# Designing a nanobody against fungal cofilin

A methionine on a helix of cofilin, an actin-binding protein taken here from a Sordariomycetes fungus, offers a binder a flexible, nonpolar side chain to rest against. All structures here are models, and every effect on binding is a computed estimate that no experiment has tested.

Target sequence: MSIPSGVQIKDECITAVNELRSRRDANKPRYVIYKISDNGQSVVVDETSSDKNYEGFLNKLASATDDKGKPAPRYAAYDVEYDLGEEGKRISTAFISWVPSGSSIKSRMVYASTKEQLNKALNLPVSIHADDLDDIEWHSVVRRVSRGRV

Starting nanobody: QVQLVESGGGLAKPGGSLRLSCVATGTIDDIIQMGWYRQAPGKDRELVAEIVLGVFISYADSVKGRFTISRDDAKNAVYLQMSDLKSEDTAVYYCNIGMVDDETGRDNPDNYWGQGTRVTVSS

Backbone model:
Amino acid sequence: MSIPSGVQIKDECITAVNELRSRRDANKPRYVIYKISDNGQSVVVDETSSDKNYEGFLNKLASATDDKGKPAPRYAAYDVEYDLGEEGKRISTAFISWVPSGSSIKSRMVYASTKEQLNKALNLPVSIHADDLDDIEWHSVVRRVSRGRV
Amino acid sequence: QVQLVESGGGLAKPGGSLRLSCVATGTIDDIIQMGWYRQAPGKDRELVAEIVLGVFISYADSVKGRFTISRDDAKNAVYLQMSDLKSEDTAVYYCNIGMVDDETGRDNPDNYWGQGTRVTVSS
Repeated sequence: MSIPSGVQIKDECITAVNELRSRRDANKPRYVIYKISDNGQSVVVDETSSDKNYEGFLNKLASATDDKGKPAPRYAAYDVEYDLGEEGKRISTAFISWVPSGSSIKSRMVYASTKEQLNKALNLPVSIHADDLDDIEWHSVVRRVSRGRV
Repeated sequence: QVQLVESGGGLAKPGGSLRLSCVATGTIDDIIQMGWYRQAPGKDRELVAEIVLGVFISYADSVKGRFTISRDDAKNAVYLQMSDLKSEDTAVYYCNIGMVDDETGRDNPDNYWGQGTRVTVSS
């Protein structure tokens, strides 16, 4: 009988993305940031926010550090709202895998090996990998979720 | 400089148990893999169990359900709990630990091996 292996996705991670997609009130989250716990065993919610300031979101990713003060990877689910003009506004949830180049080799390996499991569990079809903030500047993200329509 | 100190081998009877321990000492970088290999006389060294990235555990088919690998990060240690021992488990068991050094940026781990601890299972 083999022992289950891999990083465990905590139930809170699923709850958070479900609230992001289904909630309609003023407290609807705009994004969820996820991290792998310090002991490497679980994916947990790092932060949720209803703040619509995208640059603020990027600053939170760029400011994330590990226990040694190095840049740290994160995942995120972000509700991208964009305008198609006459066709109206759309919201599309993007999965972002943030793996900054200055992060430790081990953390990059752990986040890379866990990415597909988490994305599948969150059921987010648009997946964006970034090792630099330019990879996820606003226009780039909108272009990805809109399939080039804007 | 890294050294691995193994302990816990010895003589066991079929159906018995042993617990192997391996402690890494010296300049310990980021450990990305810890494992146990074994080599019976006249055979190639084979993987018994390993933990990769602290969470991905795998076992050789021949030991599944009987052996359990575990780790203690505070001690830089890896353990092998061996239960329901069989004569075919007789071998020299080697601890293996892979480490990466963030300063070099190289993803290829440096591998370290213990001296081996003998396990003999006989009636």

Residues are numbered sequentially along each chain, with no antibody scheme. The methionine, target M109, forms a hydrophobic patch with I105 and V110. The binder covers it with I32 from CDR1, L53 from CDR2 and V100 from CDR3, while binder V55 lies along the target loop around G6.

## 1. D101Q

For the D101Q variant, the predicted strength of binding shrinks sharply. Binder D101, in CDR3, only grazes target I105, yet with glutamine the nanobody cannot be placed reliably. So faint a contact does not explain the loss, though the aspartate may help shape its own loop.

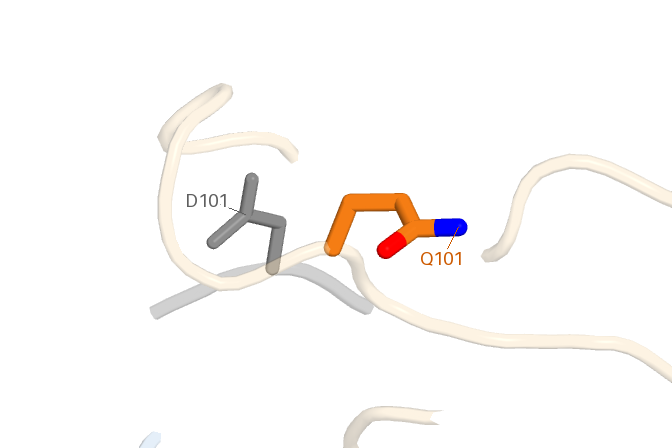
D101Q laid onto the earlier pose, with the old side chain gray, the new one orange and no target residue (otherwise blue) near enough to draw. In every panel, a dashed line is a polar contact in that particular model; the discussion ignores those that don't recur across predictions.

## 2. I31K

For the binder carrying I31K, the modeled association with cofilin is strongly disfavored relative to the current lead, still the starting design. Binder I31, in CDR1, hydrogen-bonds through its backbone to target K106, whereas the variant has no dependable binding mode. A new positive charge beside that lysine is plausibly repelled.

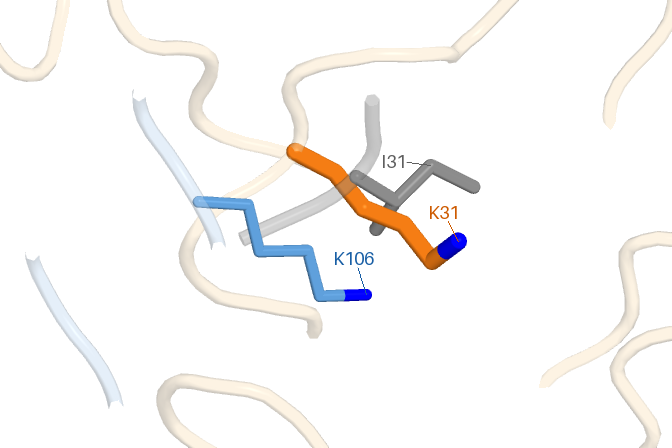
I31K laid onto the earlier pose, with target K106.

## 3. F56I

Judged against the current lead, F56I confers essentially no change in predicted binding, and it is not kept. Binder F56, in CDR2, rests on target G6 and S113, while isoleucine merely brushes G6. The ring's packing alone seems to add little.

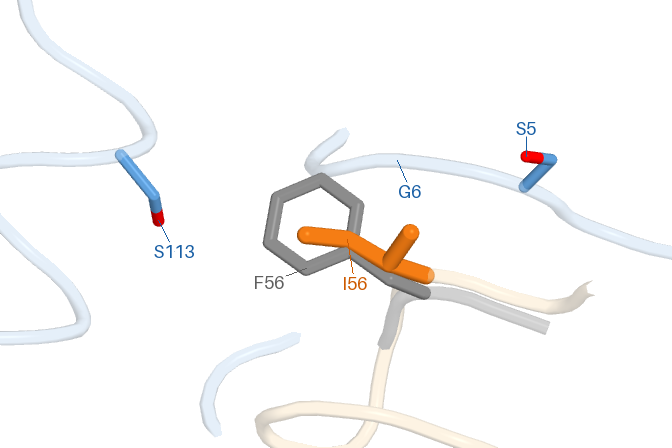
F56I with target S5, G6 and S113.

## 4. V100Y

With V100Y, the computed strength of binding drops steeply. Binder V100 sits against target I105, a natural pairing of branched hydrocarbons. The tyrosine variant cannot be positioned with confidence, perhaps because its ring is too large for the space beside the helix.

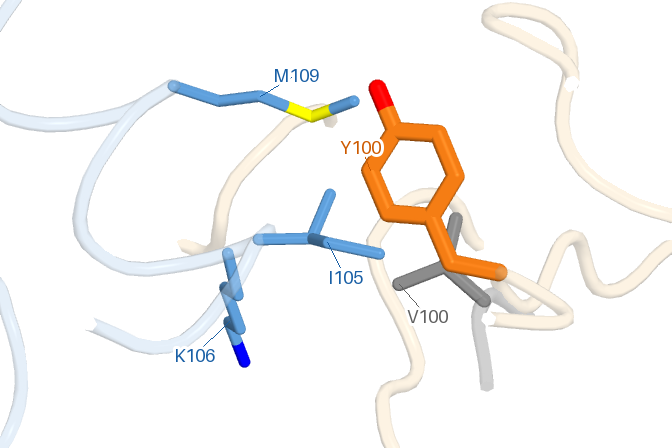
V100Y laid onto the earlier pose, with target I105, K106 and M109.

## 5. F56Y + D110E

For the binder carrying F56Y + D110E, predicted association is favored, and this design becomes the current lead. Binder Y56 retains the packing against target G6 and S113 and adds hydrogen bonds to the backbone and side chain of S113. Binder position 110, in CDR3, makes no lasting contact before or after. The new hydroxyl is a plausible cause, but this design cannot separate the swaps.

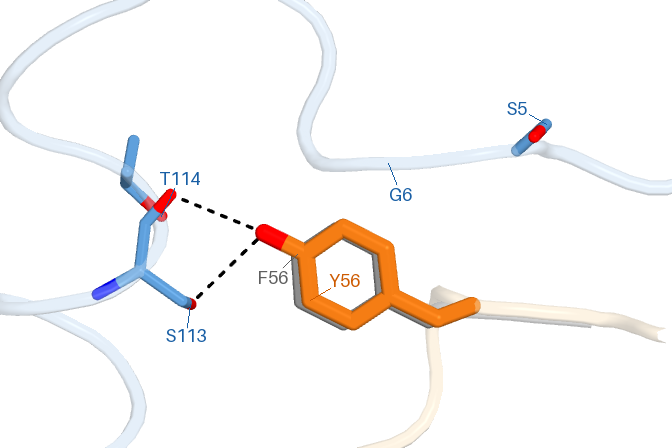
F56Y with target S5, G6, S113 and T114.

## 6. Y56S + M99L

Judged against the current lead, Y56S + M99L confers greatly diminished binding in the model. Serine lacks the ring that reaches target G6 and S113, and binder M99, in CDR3, has no stable target contact to lose. No trustworthy pose emerges, and either swap could contribute.

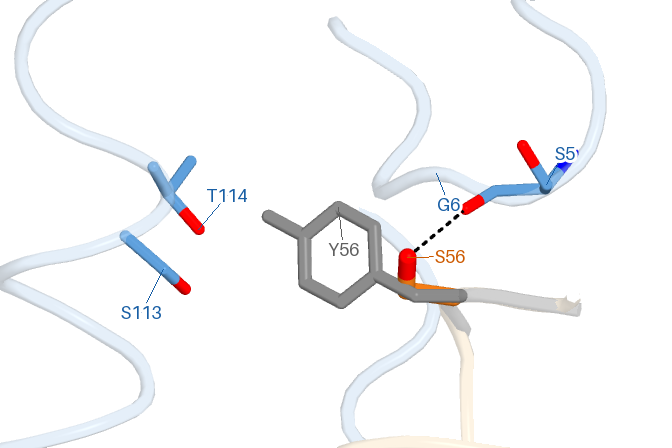
Y56S with target S5, G6, S113 and T114.

## 7. Y56I

For the Y56I variant, predicted binding weakens. Isoleucine only skims target S5 and G6, giving up the tyrosine's packing and its hydrogen bonds to S113. Since isoleucine matches phenylalanine in design 3 but falls short of tyrosine here, the hydroxyl probably matters.

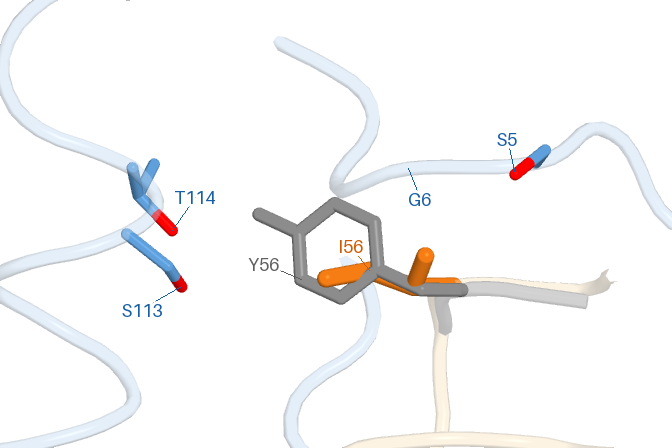
Y56I with target S5, G6, S113 and T114.

## 8. D102R

With D102R, the computed association is heavily disfavored relative to the current lead. Binder D102, in CDR3, lies against target S104 and hydrogen-bonds to the backbone of I105, where the helix begins. The arginine variant finds no convincing placement. Aspartate suits the exposed amide groups at the start of a helix, whereas a long cation probably fits poorly there, near target K68 and K70.

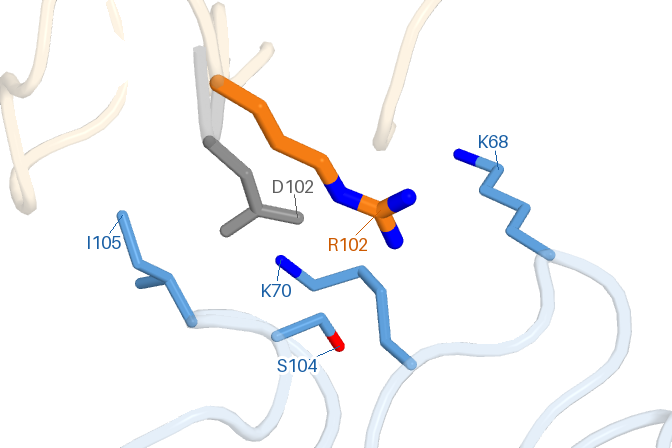
D102R laid onto the earlier pose, with target K68, K70, S104 and I105.

## 9. D107I

Judged against the current lead, D107I confers improved predicted binding and is carried forward. Binder D107, in CDR3, lightly touches target I105 and M109, and isoleucine just grazes M109. Elsewhere, binder D102 gains a salt bridge with target K70. Removing a charge beside the hydrophobic patch may help, as may a small adjustment of the loop.

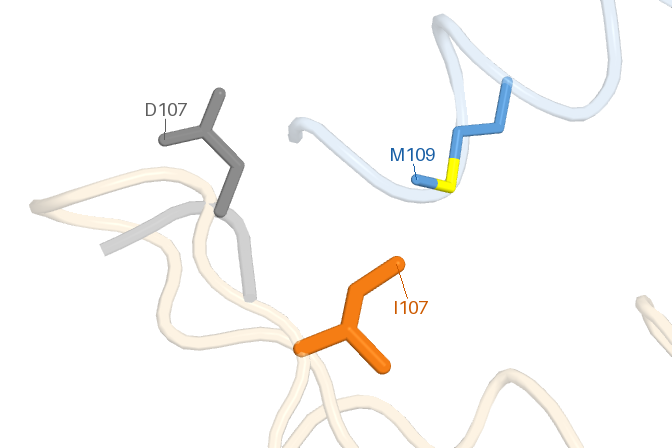
D107I with target M109, the old binder laid onto the new pose.

## 10. Q33N

For the Q33N variant, the modeled strength of binding grows, making it the current lead. Neither amide at this CDR1 position holds a steady contact with cofilin. Binder I107 now settles against target I105, while the salt bridge from binder D102 to target K70 disappears. The benefit appears indirect, and that bridge seems dispensable.

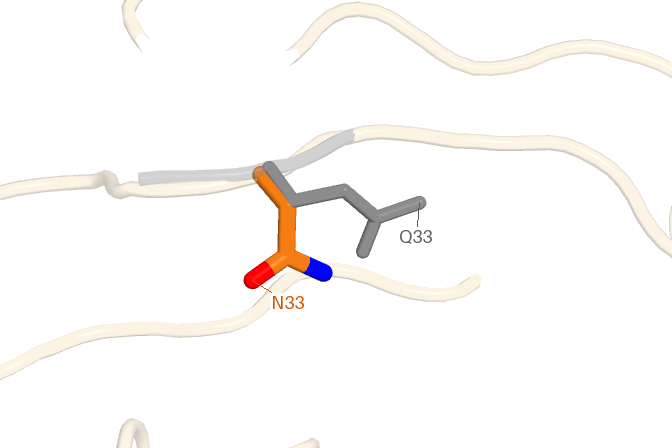
Q33N, with no target residue near enough to draw.

## 11. D30S

For the binder carrying D30S, predicted association is disfavored relative to the current lead. Binder D30, in CDR1, forms a salt bridge with target K68 and leans on K106. Serine preserves only the K106 contact, which suggests that the charge pairing is useful.

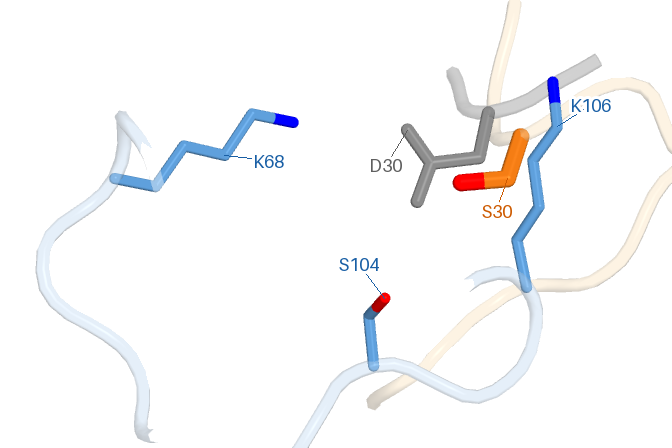
D30S with target K68, S104 and K106.

## 12. V55I + Y56D

Against the current lead, V55I + Y56D confers much weaker computed binding. Like valine, binder I55 makes a backbone-to-backbone hydrogen bond with target G6 and nestles against G6, V7 and Q41. Binder D56 bonds to the G6 backbone but loses the ring's packing and the hydrogen bonds to target S113. The contacts point toward the aspartate, although neither swap is tested alone.

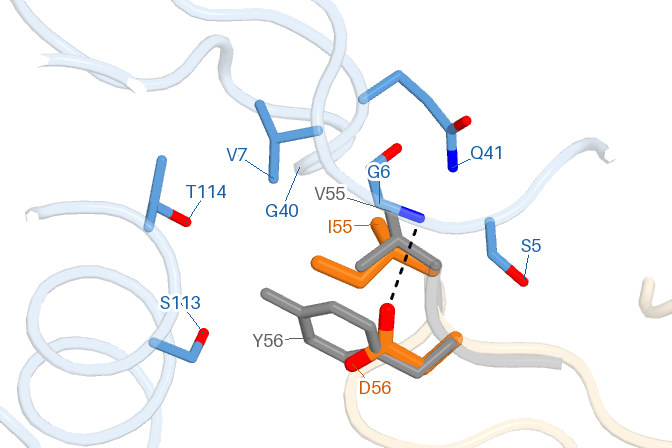
V55I + Y56D with target G6, V7, Q41, S113 and their neighbors.

## 13. V55Y + D102H

For the V55Y + D102H variant, the expected strength of binding shrinks drastically, and no reliable complex is obtained. Tyrosine may crowd the space that binder V55 fills beside target G6, V7 and Q41. Histidine removes the binder's carboxylate next to target S104 and I105. Either change, or both, could be responsible.

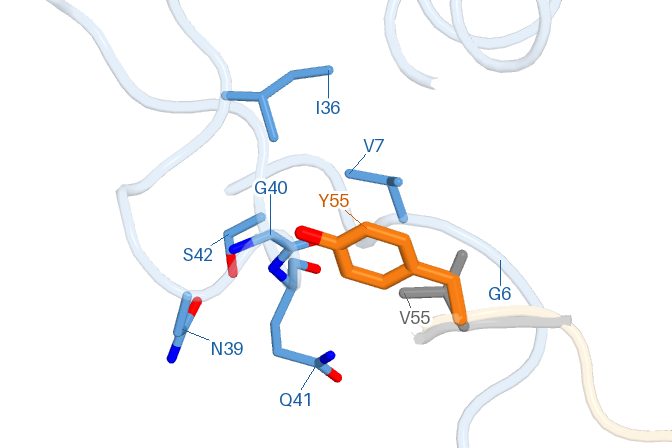
V55Y laid onto the earlier pose, with target G6, V7, Q41 and their neighbors.

## 14. I57H

For the binder carrying I57H, modeled association is on par with the current lead, which stays in place. Binder I57, in CDR2, scarcely reaches target I3, while histidine makes a backbone hydrogen bond to target S5. A new hydrogen bond need not bring a net gain, perhaps because it replaces one with water.

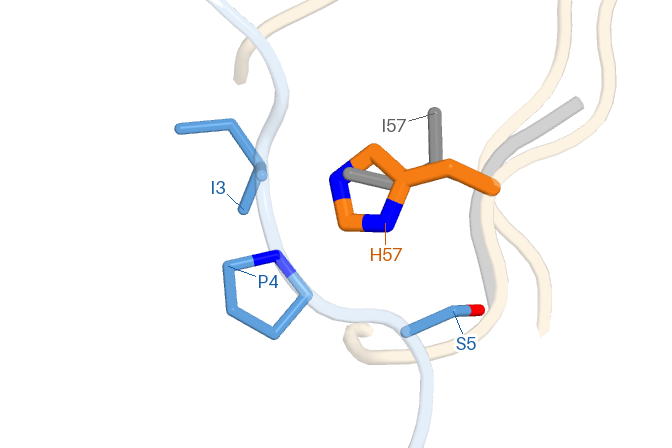
I57H with target I3, P4 and S5.

## 15. D30E + Y59I

Judged against the current lead, D30E + Y59I confers diminished predicted binding. Binder E30 keeps the negative charge but trades the salt bridge with target K68 and the packing against K106 for hydrogen bonds to S104 and the K106 backbone. In CDR2, binder position 59 loses its faint touch on target I3. The acid's length may matter as well as its charge, but the paired swaps leave this uncertain.

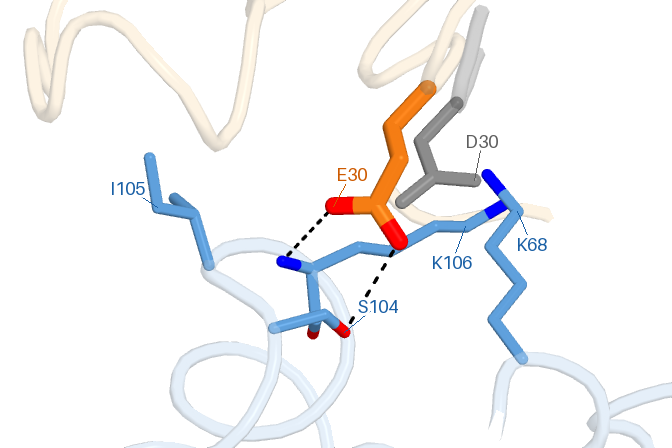
D30E with target K68, S104, I105 and K106.

## 16. L53G

With L53G, the computed strength of binding falls a long way. Binder L53 covers target M109 and V110, and without its side chain the nanobody has no well-defined placement. Glycine probably leaves a gap over the hydrophobic patch and may also loosen CDR2.

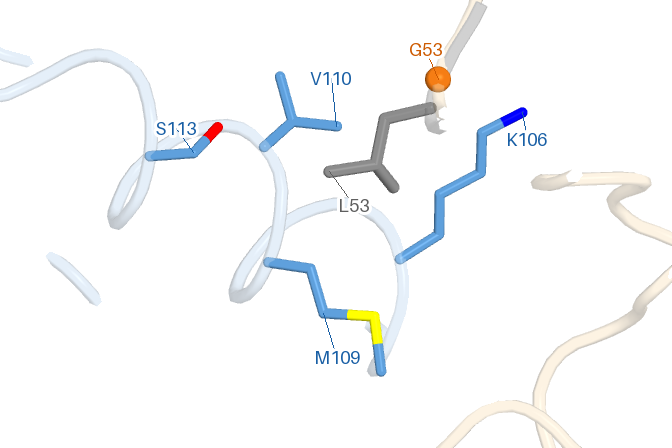
L53G laid onto the earlier pose, with target K106, M109, V110 and S113.

## 17. G98A

For the binder carrying G98A, predicted association is strongly disfavored relative to the current lead. Neither residue, at the base of CDR3, makes a persistent target contact, but binder I107 loses its packing against target I105. The added methyl group may distort the loop, though the contacts alone do not explain so large a loss.

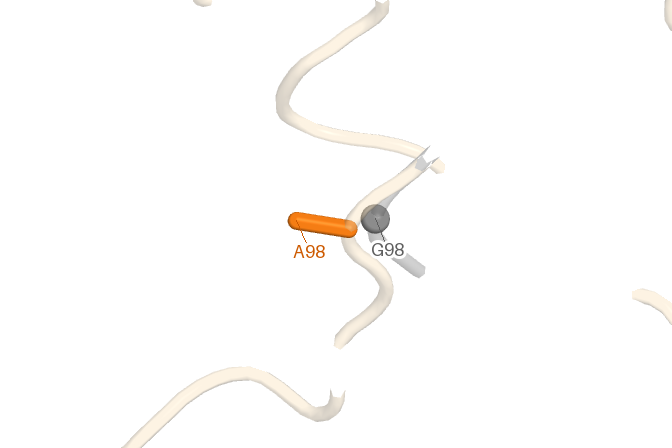
G98A, with no target residue near enough to draw.

## 18. Y56S

Judged against the current lead, Y56S alone confers weaker modeled binding. Serine only brushes target P4 and S5, losing the tyrosine's contacts with G6 and S113, and binder I107 no longer rests on target I105. A hydroxyl apparently needs the ring to carry it as far as S113. The loss is milder than in design 6, which hints at a cost from M99L, although the leads differ.

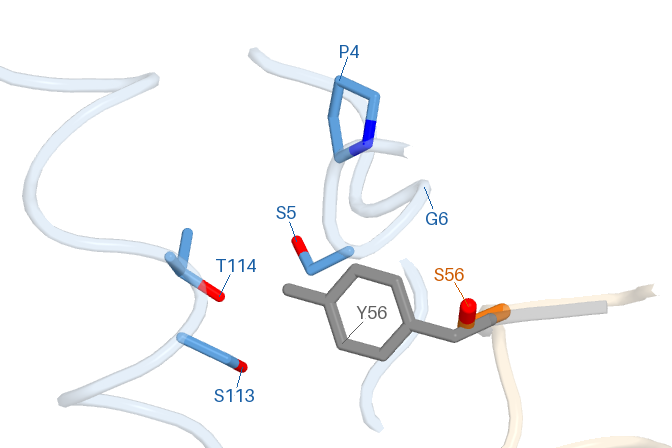
Y56S with target P4, S5, G6, S113 and T114.

## What this target wants from a binder

The best design is design 10, which carries Q33N + F56Y + D107I + D110E. It is predicted to bind far better than the starting nanobody, with moderate confidence in the modeled interface.

Final sequence: QVQLVESGGGLAKPGGSLRLSCVATGTIDDIINMGWYRQAPGKDRELVAEIVLGVYISYADSVKGRFTISRDDAKNAVYLQMSDLKSEDTAVYYCNIGMVDDETGRINPENYWGQGTRVTVSS

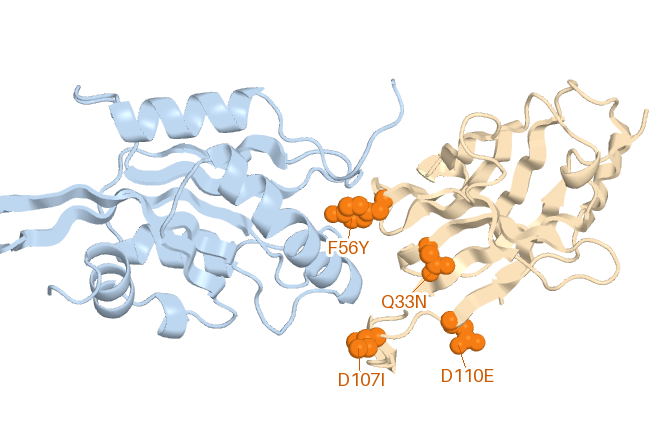
The whole final complex, with cofilin pale blue, the nanobody pale orange and the side chains that differ from the start as orange spheres.

The predictions favor aliphatic cover for the target helix: binder I32 and L53 around target M109, and binder V100 and I107 against target I105. Along the target's G6 loop, binder V55 supplies compact packing and a backbone hydrogen bond, while the backbones of binder I31 and G54 bond to target K106 and Q41, respectively.

Around this core, the models prefer polar groups with a particular reach. On the binder, that means tyrosine at 56 for target S113, aspartate at 30 for target K68, and aspartate at 102 for the start of the helix. Asparagine at binder position 33 is also favored, without any steady target contact.

The predictions argue against positive charges at binder positions 31 and 102, a bulky ring at 100, and stripping down L53 or Y56. They also favor leaving binder G98 and D101 alone, since residues that hardly meet cofilin may still hold CDR3 in shape.